Mutating a nanobody against a bacterial four-helix bundle protein

The target, a bacterial four-helix bundle protein: MLDYEKLDAYQVSLDLLSEALVIASQVPRGYGPVSDQLRRAALSVPLNIAEGVGRHDFKDRRRCFTIARGSAMECGALFDVFARLPDTRPERAQSAKQLVRRVVAMLTRMGAAPTET

The starting nanobody, numbered sequentially along its chain: QVQLQESGGGSVQAGGSLKLSCAASGRTISDFALGWFRQAPGQDREFVATITWNGGTIYADSVKGRFTISRDNAKNTGYLQMNSLKPEDTAVYYCAALVRDDDDPYKETLYWGQGTQVTVSS

Here is the predicted structure of the unmutated complex.
Amino acid sequence: MLDYEKLDAYQVSLDLLSEALVIASQVPRGYGPVSDQLRRAALSVPLNIAEGVGRHDFKDRRRCFTIARGSAMECGALFDVFARLPDTRPERAQSAKQLVRRVVAMLTRMGAAPTET
Amino acid sequence: QVQLQESGGGSVQAGGSLKLSCAASGRTISDFALGWFRQAPGQDREFVATITWNGGTIYADSVKGRFTISRDNAKNTGYLQMNSLKPEDTAVYYCAALVRDDDDPYKETLYWGQGTQVTVSS
């Protein structure tokens, strides 16, 4: 079992990825860039969490978690965009934003400087 | 600037095996995280597996224990070994690369291959 598989942030980010892929498939024709960016951002989250856990250097770990956090926030913004597109049902995107909030909160703590010297 | 070419798809009986390849060009495979996705007709694109920049592996629950992702840096190629195949594994399989920008590691670009068909007969 890999160290990151036990992390709540990693597991929630996989749920976020699954939800984001569903939402991306529901983006209306003519809005391809929304779906493209959502797929990229959603994949970035778990990959950077897994990468960061595997790094021993604190600055490298923090960079990875910072990227993951930014990508998670981007998913949240893209869910907001999706909810405002024609003929979309916003309920799934609104629900998926809860996963974003959880991941961002966890990554904020994981990316913080150590509390001891 | 990254190009991905999948191969190794085809038809196989349930319980059989296939090995997919993803040949990369334009960038060294060690510069990106490589992944596999799949899409059956009328279905959403589904995450299958990825190998991260430092070699960590991530699998969807539906394929854990049956599929193995790997890469060969010398051949600039990624692989997906698929064992114990089931009819529900039937899909077009896409290789994907998440590439970090050389000048700004906070910028990431996602590249897709064109896909290879895998058909598993019962």

All structures and binding effects described here come from computation, and none has been measured.

The first step is W53S+N54D, in CDR2, and the design ranks far worse than the start. The nanobody's Trp53 lies against the target's Leu47, Asn48 and Glu51, while its Asn54 hydrogen-bonds to that same glutamate. Serine only grazes Glu51, and aspartate trades the hydrogen bonds for a negative charge beside another negative charge. Lost packing and repulsion are both plausible causes, and the pair cannot separate them.

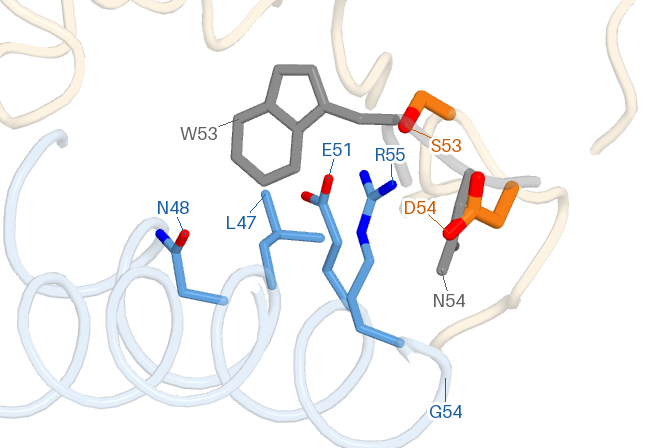
W53S+N54D near the target's Leu47, Asn48 and Glu51, with old side chains in gray, new ones in orange and target residues in blue. Dashes in these pictures mark polar contacts in a single prediction; some don't hold up in repeat predictions, and the text doesn't count them.

With Y106G, in CDR3, the modelled interaction stays about the same. The tyrosine rests on the target's Arg63, Thr66 and Ile67, whereas glycine merely brushes Ile67. The ring apparently contributes little overall despite the surface it covers. The starting design remains the running best.

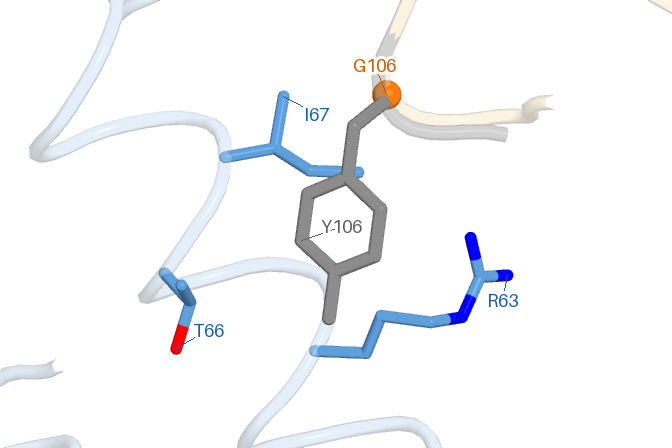
Y106G beside the target's Arg63, Thr66 and Ile67.

R100K, also in CDR3, makes the modelled interaction stronger. Arginine here hydrogen-bonds to the target's Asn48 but sits close to its positively charged Arg55 and Arg63. Lysine keeps the bond without those close approaches, and the nanobody's Thr52 picks up a hydrogen bond to the target's Glu51. Both side chains are positive, so the benefit probably comes from where the charge sits. This becomes the running best.

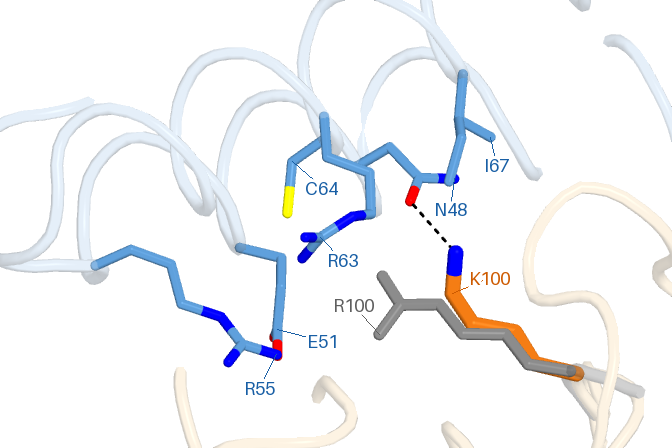
R100K among the target's Asn48, Glu51, Arg55 and Arg63.

Next comes L110F, in CDR3, which ranks far worse. Leucine nestles against the target's Arg39 and Arg40, whose long side chains offer some nonpolar surface. Phenylalanine keeps Arg40 but exchanges Arg39 for Leu43. A rigid ring may fit this spot poorly, though the contacts alone do not explain so large a drop.

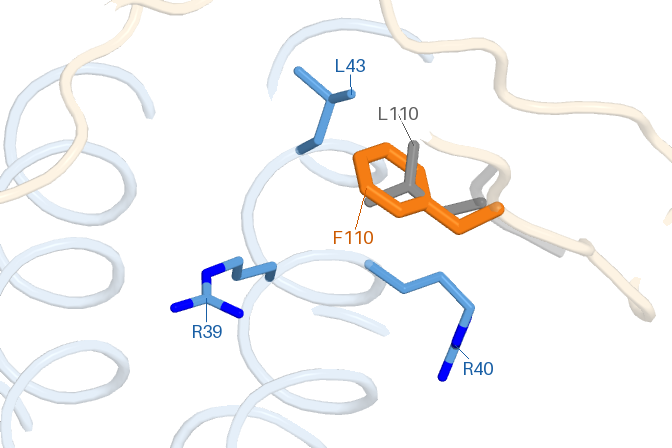
L110F with the target's Arg39, Arg40 and Leu43.

Under N54P+P105S, the modelled interaction gets much weaker. In CDR2, Asn54 makes a backbone hydrogen bond to the target's Glu51; proline, which has no backbone NH, loses it and only skims Ala50. The neighboring nanobody residues suffer too, with Thr52 losing its bond to Glu51 and Trp53 leaving the target's Leu47. In CDR3, Ser105 hydrogen-bonds to the target's Arg63, where proline simply packed. The disturbed CDR2 is the likelier cause, but neither mutation is tested alone.

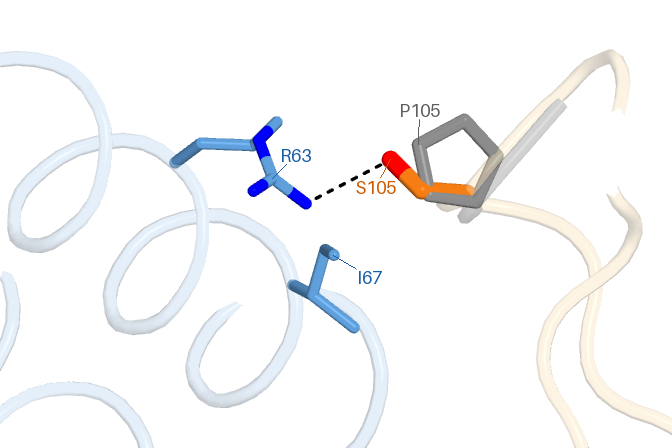
P105S next to the target's Arg63 and Ile67.

T57M leaves the ranking essentially unchanged. This CDR2 threonine makes a backbone hydrogen bond to the target's Tyr4, and methionine finds no lasting contact at all. That bond seems dispensable, and the running best keeps threonine.

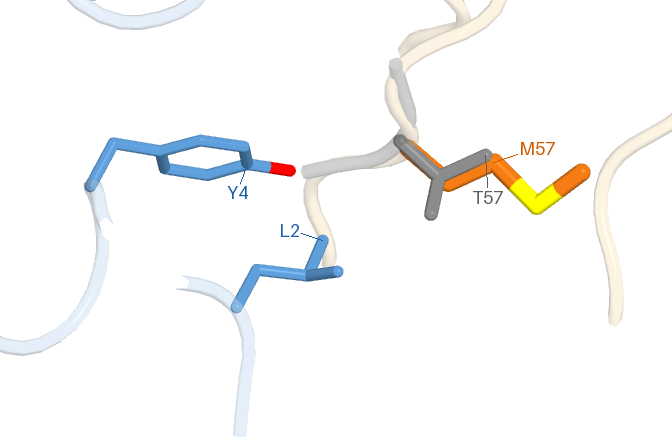
T57M near the target's Leu2 and Tyr4.

The pair N54S+Y106A ranks better. Ser54 retains the backbone hydrogen bond to the target's Glu51 and also bonds to it through the side chain, where the running best's asparagine only packed. A small, neutral hydroxyl is a natural partner for a carboxylate. Ala106 gives up the tyrosine's packing on the target's Thr66 and Ile67, leaving a faint touch on Ile67. Since removing that ring made little difference earlier, serine is a tempting explanation, but the gain belongs to the pair. Both mutations join R100K in the running best.

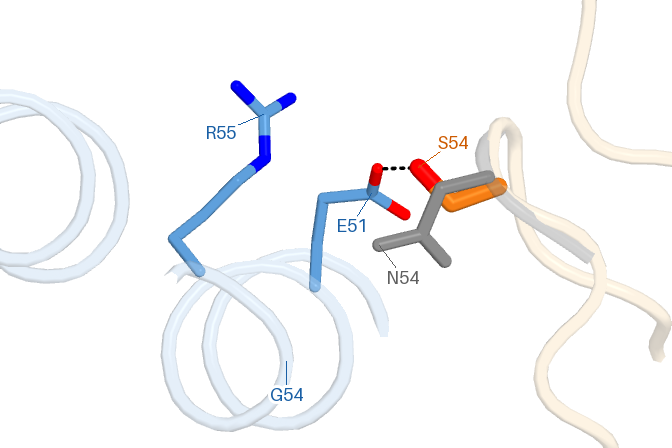
N54S with the target's Glu51, Gly54 and Arg55.

For W53G+L110Y, the modelled interaction is far weaker. Glycine strips away the tryptophan's cover of the target's Leu47 and Asn48 and hardly reaches Glu51. Tyr110 holds on to the target's Arg40 but not Arg39. Further off, the nanobody's framework residues Phe37 and Asp44 lose contacts with the target's Leu21, Val22 and Ser25. Both positions were mutated in earlier steps that fared badly, so either could be responsible.

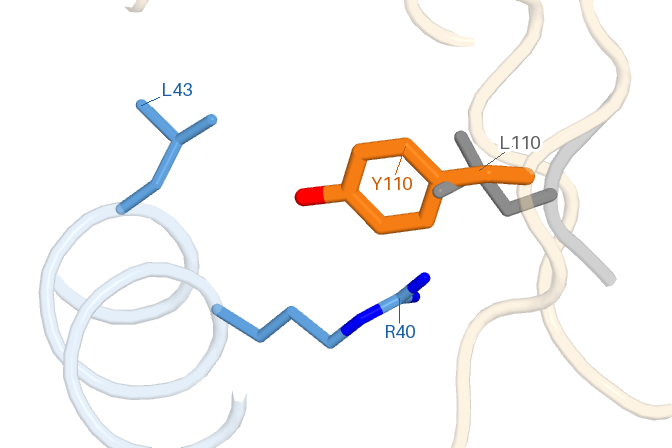
L110Y by the target's Arg40 and Leu43, with the old binder laid onto the new pose.

E108F, in CDR3, ranks much worse than the running best. The glutamate forms a salt bridge with the target's Arg40 and hydrogen bonds with its Ser44 and Asn48. Phenylalanine leans on Arg40, Ser44 and Ile67 but can replace none of those polar links, and the nanobody's Lys100 also loses its bond to Asn48. This patch appears to need charge and hydrogen bonding more than nonpolar bulk.

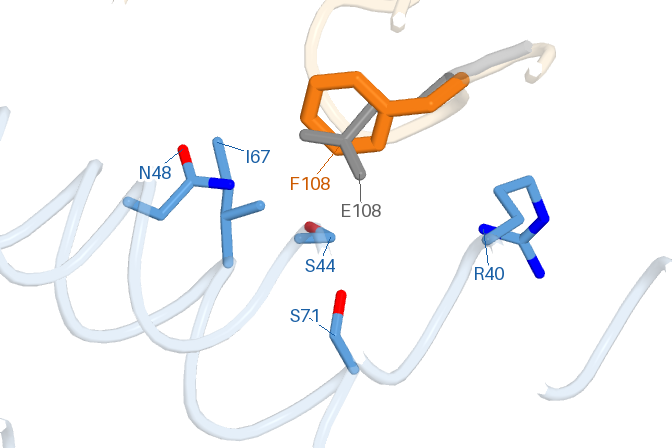
E108F amid the target's Arg40, Ser44, Asn48 and Ile67.

I58F+L98P weakens the modelled interaction sharply. Beforehand, Ile58 in CDR2 sits on the target's Tyr10 and Leu47, and Leu98 in CDR3 on its Leu43 and Ser44. Afterwards the nanobody cannot be placed reliably, so there are no new contacts to interpret. The ring might crowd the interface, or proline might distort the base of CDR3, but both are guesses.

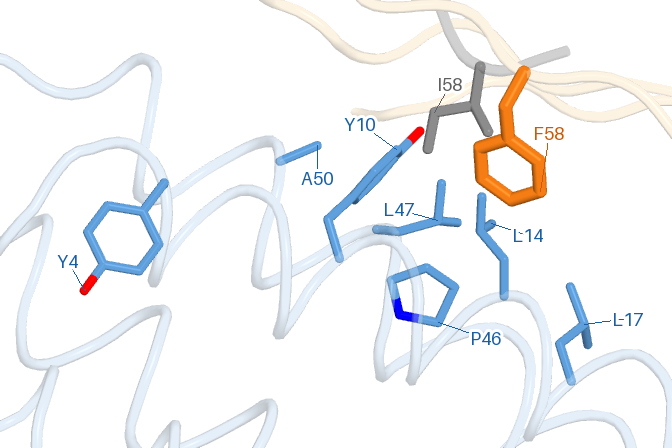
I58F near the target's Tyr10, Leu14, Pro46 and Leu47.

K100R restores the original residue, and the design ranks worse. Arginine hydrogen-bonds to the target's Asn48 just as lysine does, but again comes close to the target's Arg55. The preference for lysine thus holds in both directions, which supports the idea of reduced repulsion. Lysine stays.

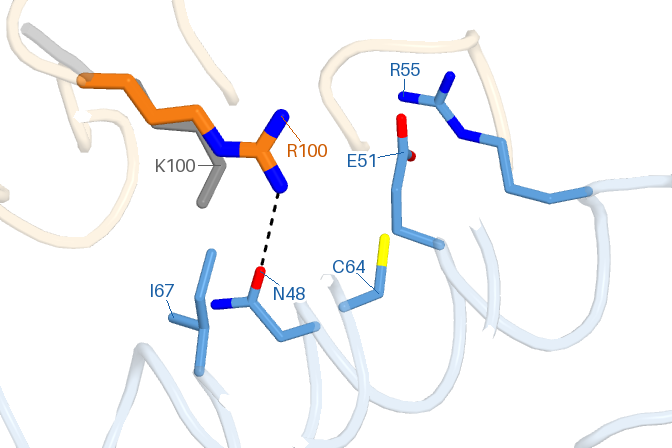
K100R beside the target's Asn48, Glu51 and Arg55.

With T52P+L110P, the ranking is far worse. Thr52, in CDR2, touches the target's Leu47 and hydrogen-bonds to Glu51, while proline only presses against Ala50 and Glu51. Pro110 contacts the target's Arg40 and Leu43 and, like both aromatic replacements, loses Arg39. The whole nanobody shifts, pulling its Phe37 off the target's Leu21 and its Asp44 off Ser25. Either proline could be behind this.

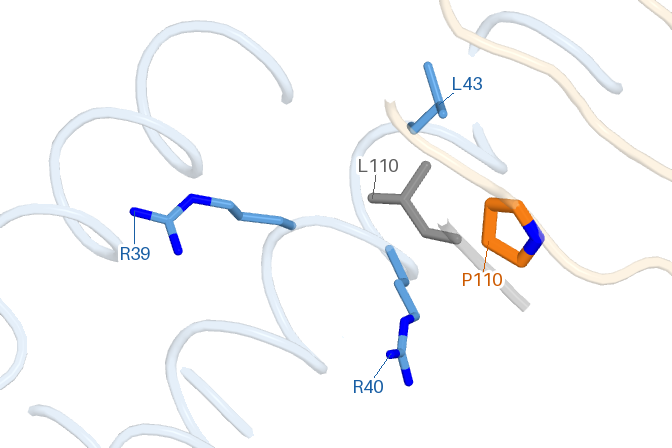
L110P with the target's Arg39, Arg40 and Leu43.

T50M, at the start of CDR2, brings no real change in the modelled interaction. Threonine contacts the target's Leu47, and methionine stretches to Leu43 as well. Meanwhile the nanobody's Leu98 moves from Leu43 to Leu47, so the nonpolar packing may just be redistributed. The mutation is not kept.

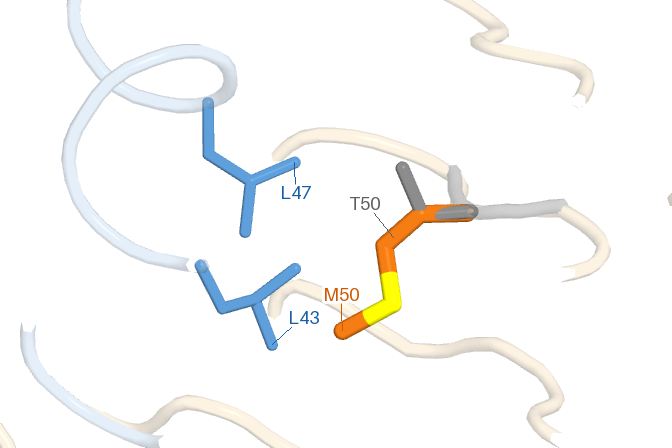
T50M against the target's Leu43 and Leu47.

P105K ranks about level with the running best. Proline rests on the target's Ile67, and lysine makes only glancing contact with Arg63 and Ile67. As with its neighbor at 106, this CDR3 position seems to carry little of the interface. Proline remains.

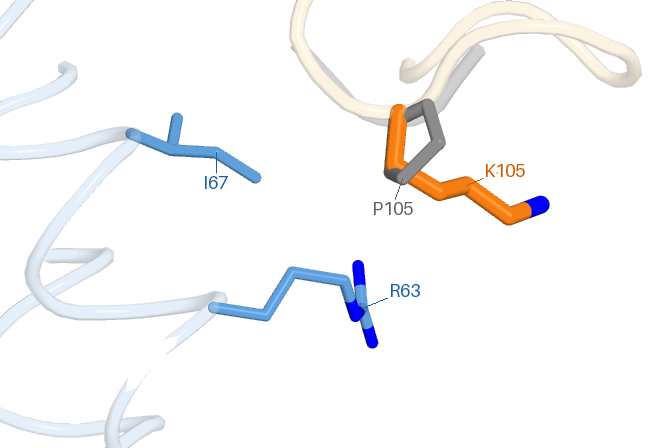
P105K near the target's Arg63 and Ile67.

The modelled interaction gets much weaker with T50K. Lysine extends threonine's contact with the target's Leu47 to Leu43, just as methionine did, so length is unlikely to be the trouble. More probably it is the cost of burying a charge against leucines. The nanobody's Ile58 also loses Leu47, and its Leu98 loses Leu43.

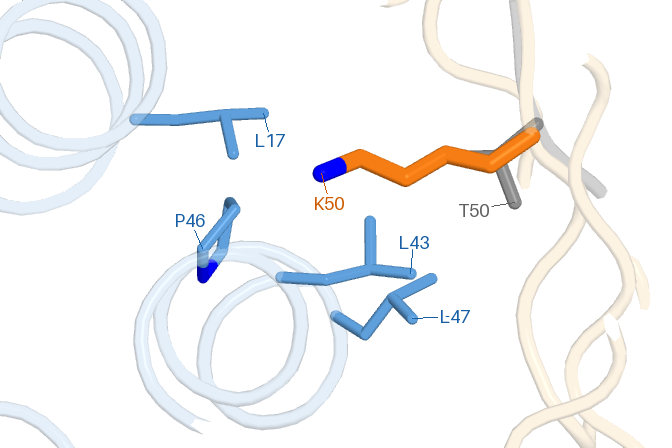
T50K among the target's Leu17, Leu43, Pro46 and Leu47.

T52H ranks far worse. Histidine still touches the target's Leu47 and hydrogen-bonds to its backbone, but threonine's bond to Glu51 gives way to plain packing. In the framework, Phe37 loses the target's Leu21, and Asp44 loses Val22 and Ser25 while gaining a salt bridge to Arg39. The larger ring may be nudging the nanobody out of place, and like proline it fails to keep the bond to Glu51.

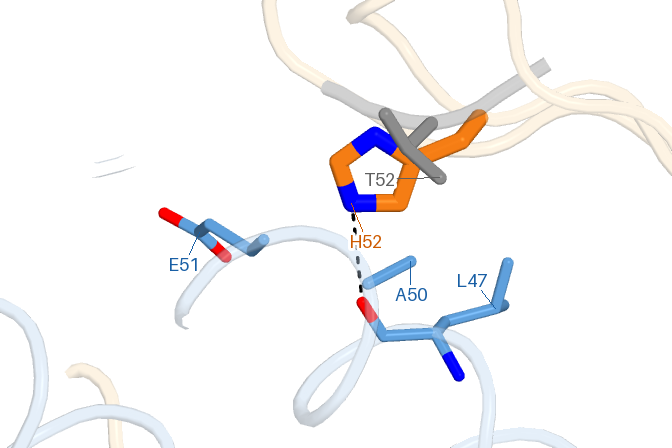
T52H with the target's Leu47, Ala50 and Glu51.

The best design overall carries N54S+R100K+Y106A. It ranks far better than the start, and its interface is predicted with confidence.

Its sequence: QVQLQESGGGSVQAGGSLKLSCAASGRTISDFALGWFRQAPGQDREFVATITWSGGTIYADSVKGRFTISRDNAKNTGYLQMNSLKPEDTAVYYCAALVKDDDDPAKETLYWGQGTQVTVSS

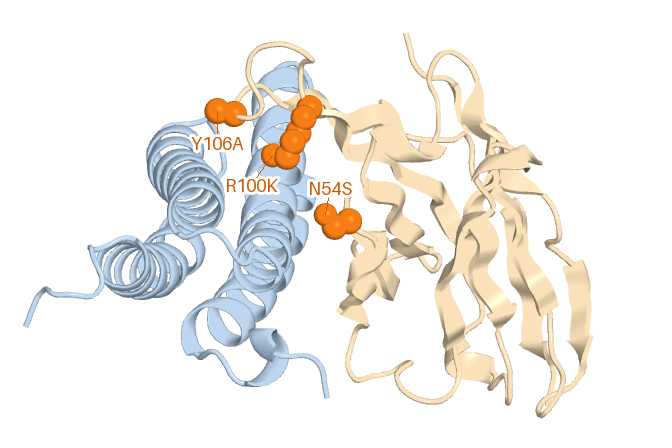
The final complex, with the target in pale blue, the nanobody in pale orange and the side chains at mutations N54S, R100K and Y106A as orange spheres.

For this target, the predictions favor uncharged cover over its Leu43 and Leu47, supplied by nanobody positions 50, 53, 58 and 98. Threonine or methionine suits 50, whereas lysine does not. Trp53, Ile58 and Leu98 look worth keeping, although each was changed only as part of a pair. The framework's Phe37, Asp44 and Phe47 meet the target's Leu17, Leu21, Val22 and Ser25, but were never mutated.

Around that nonpolar core, the predictions favor well-placed polar groups. The target's Glu51 is best served by small hydroxyl side chains at nanobody positions 52 and 54. Glutamate at 108 matches the target's Arg40, Ser44 and Asn48, and lysine at 100 reaches Asn48 while staying clearer of Arg55 than arginine does. Leucine at 110 outranks every replacement tried beside the target's Arg39 and Arg40. Nanobody positions 57, 105 and 106 appear tolerant. The things to avoid are aromatic rings at 52, 108 and 110 and, on the weaker evidence of paired mutations, a negative charge at 54 or prolines at 52, 54, 98 and 110.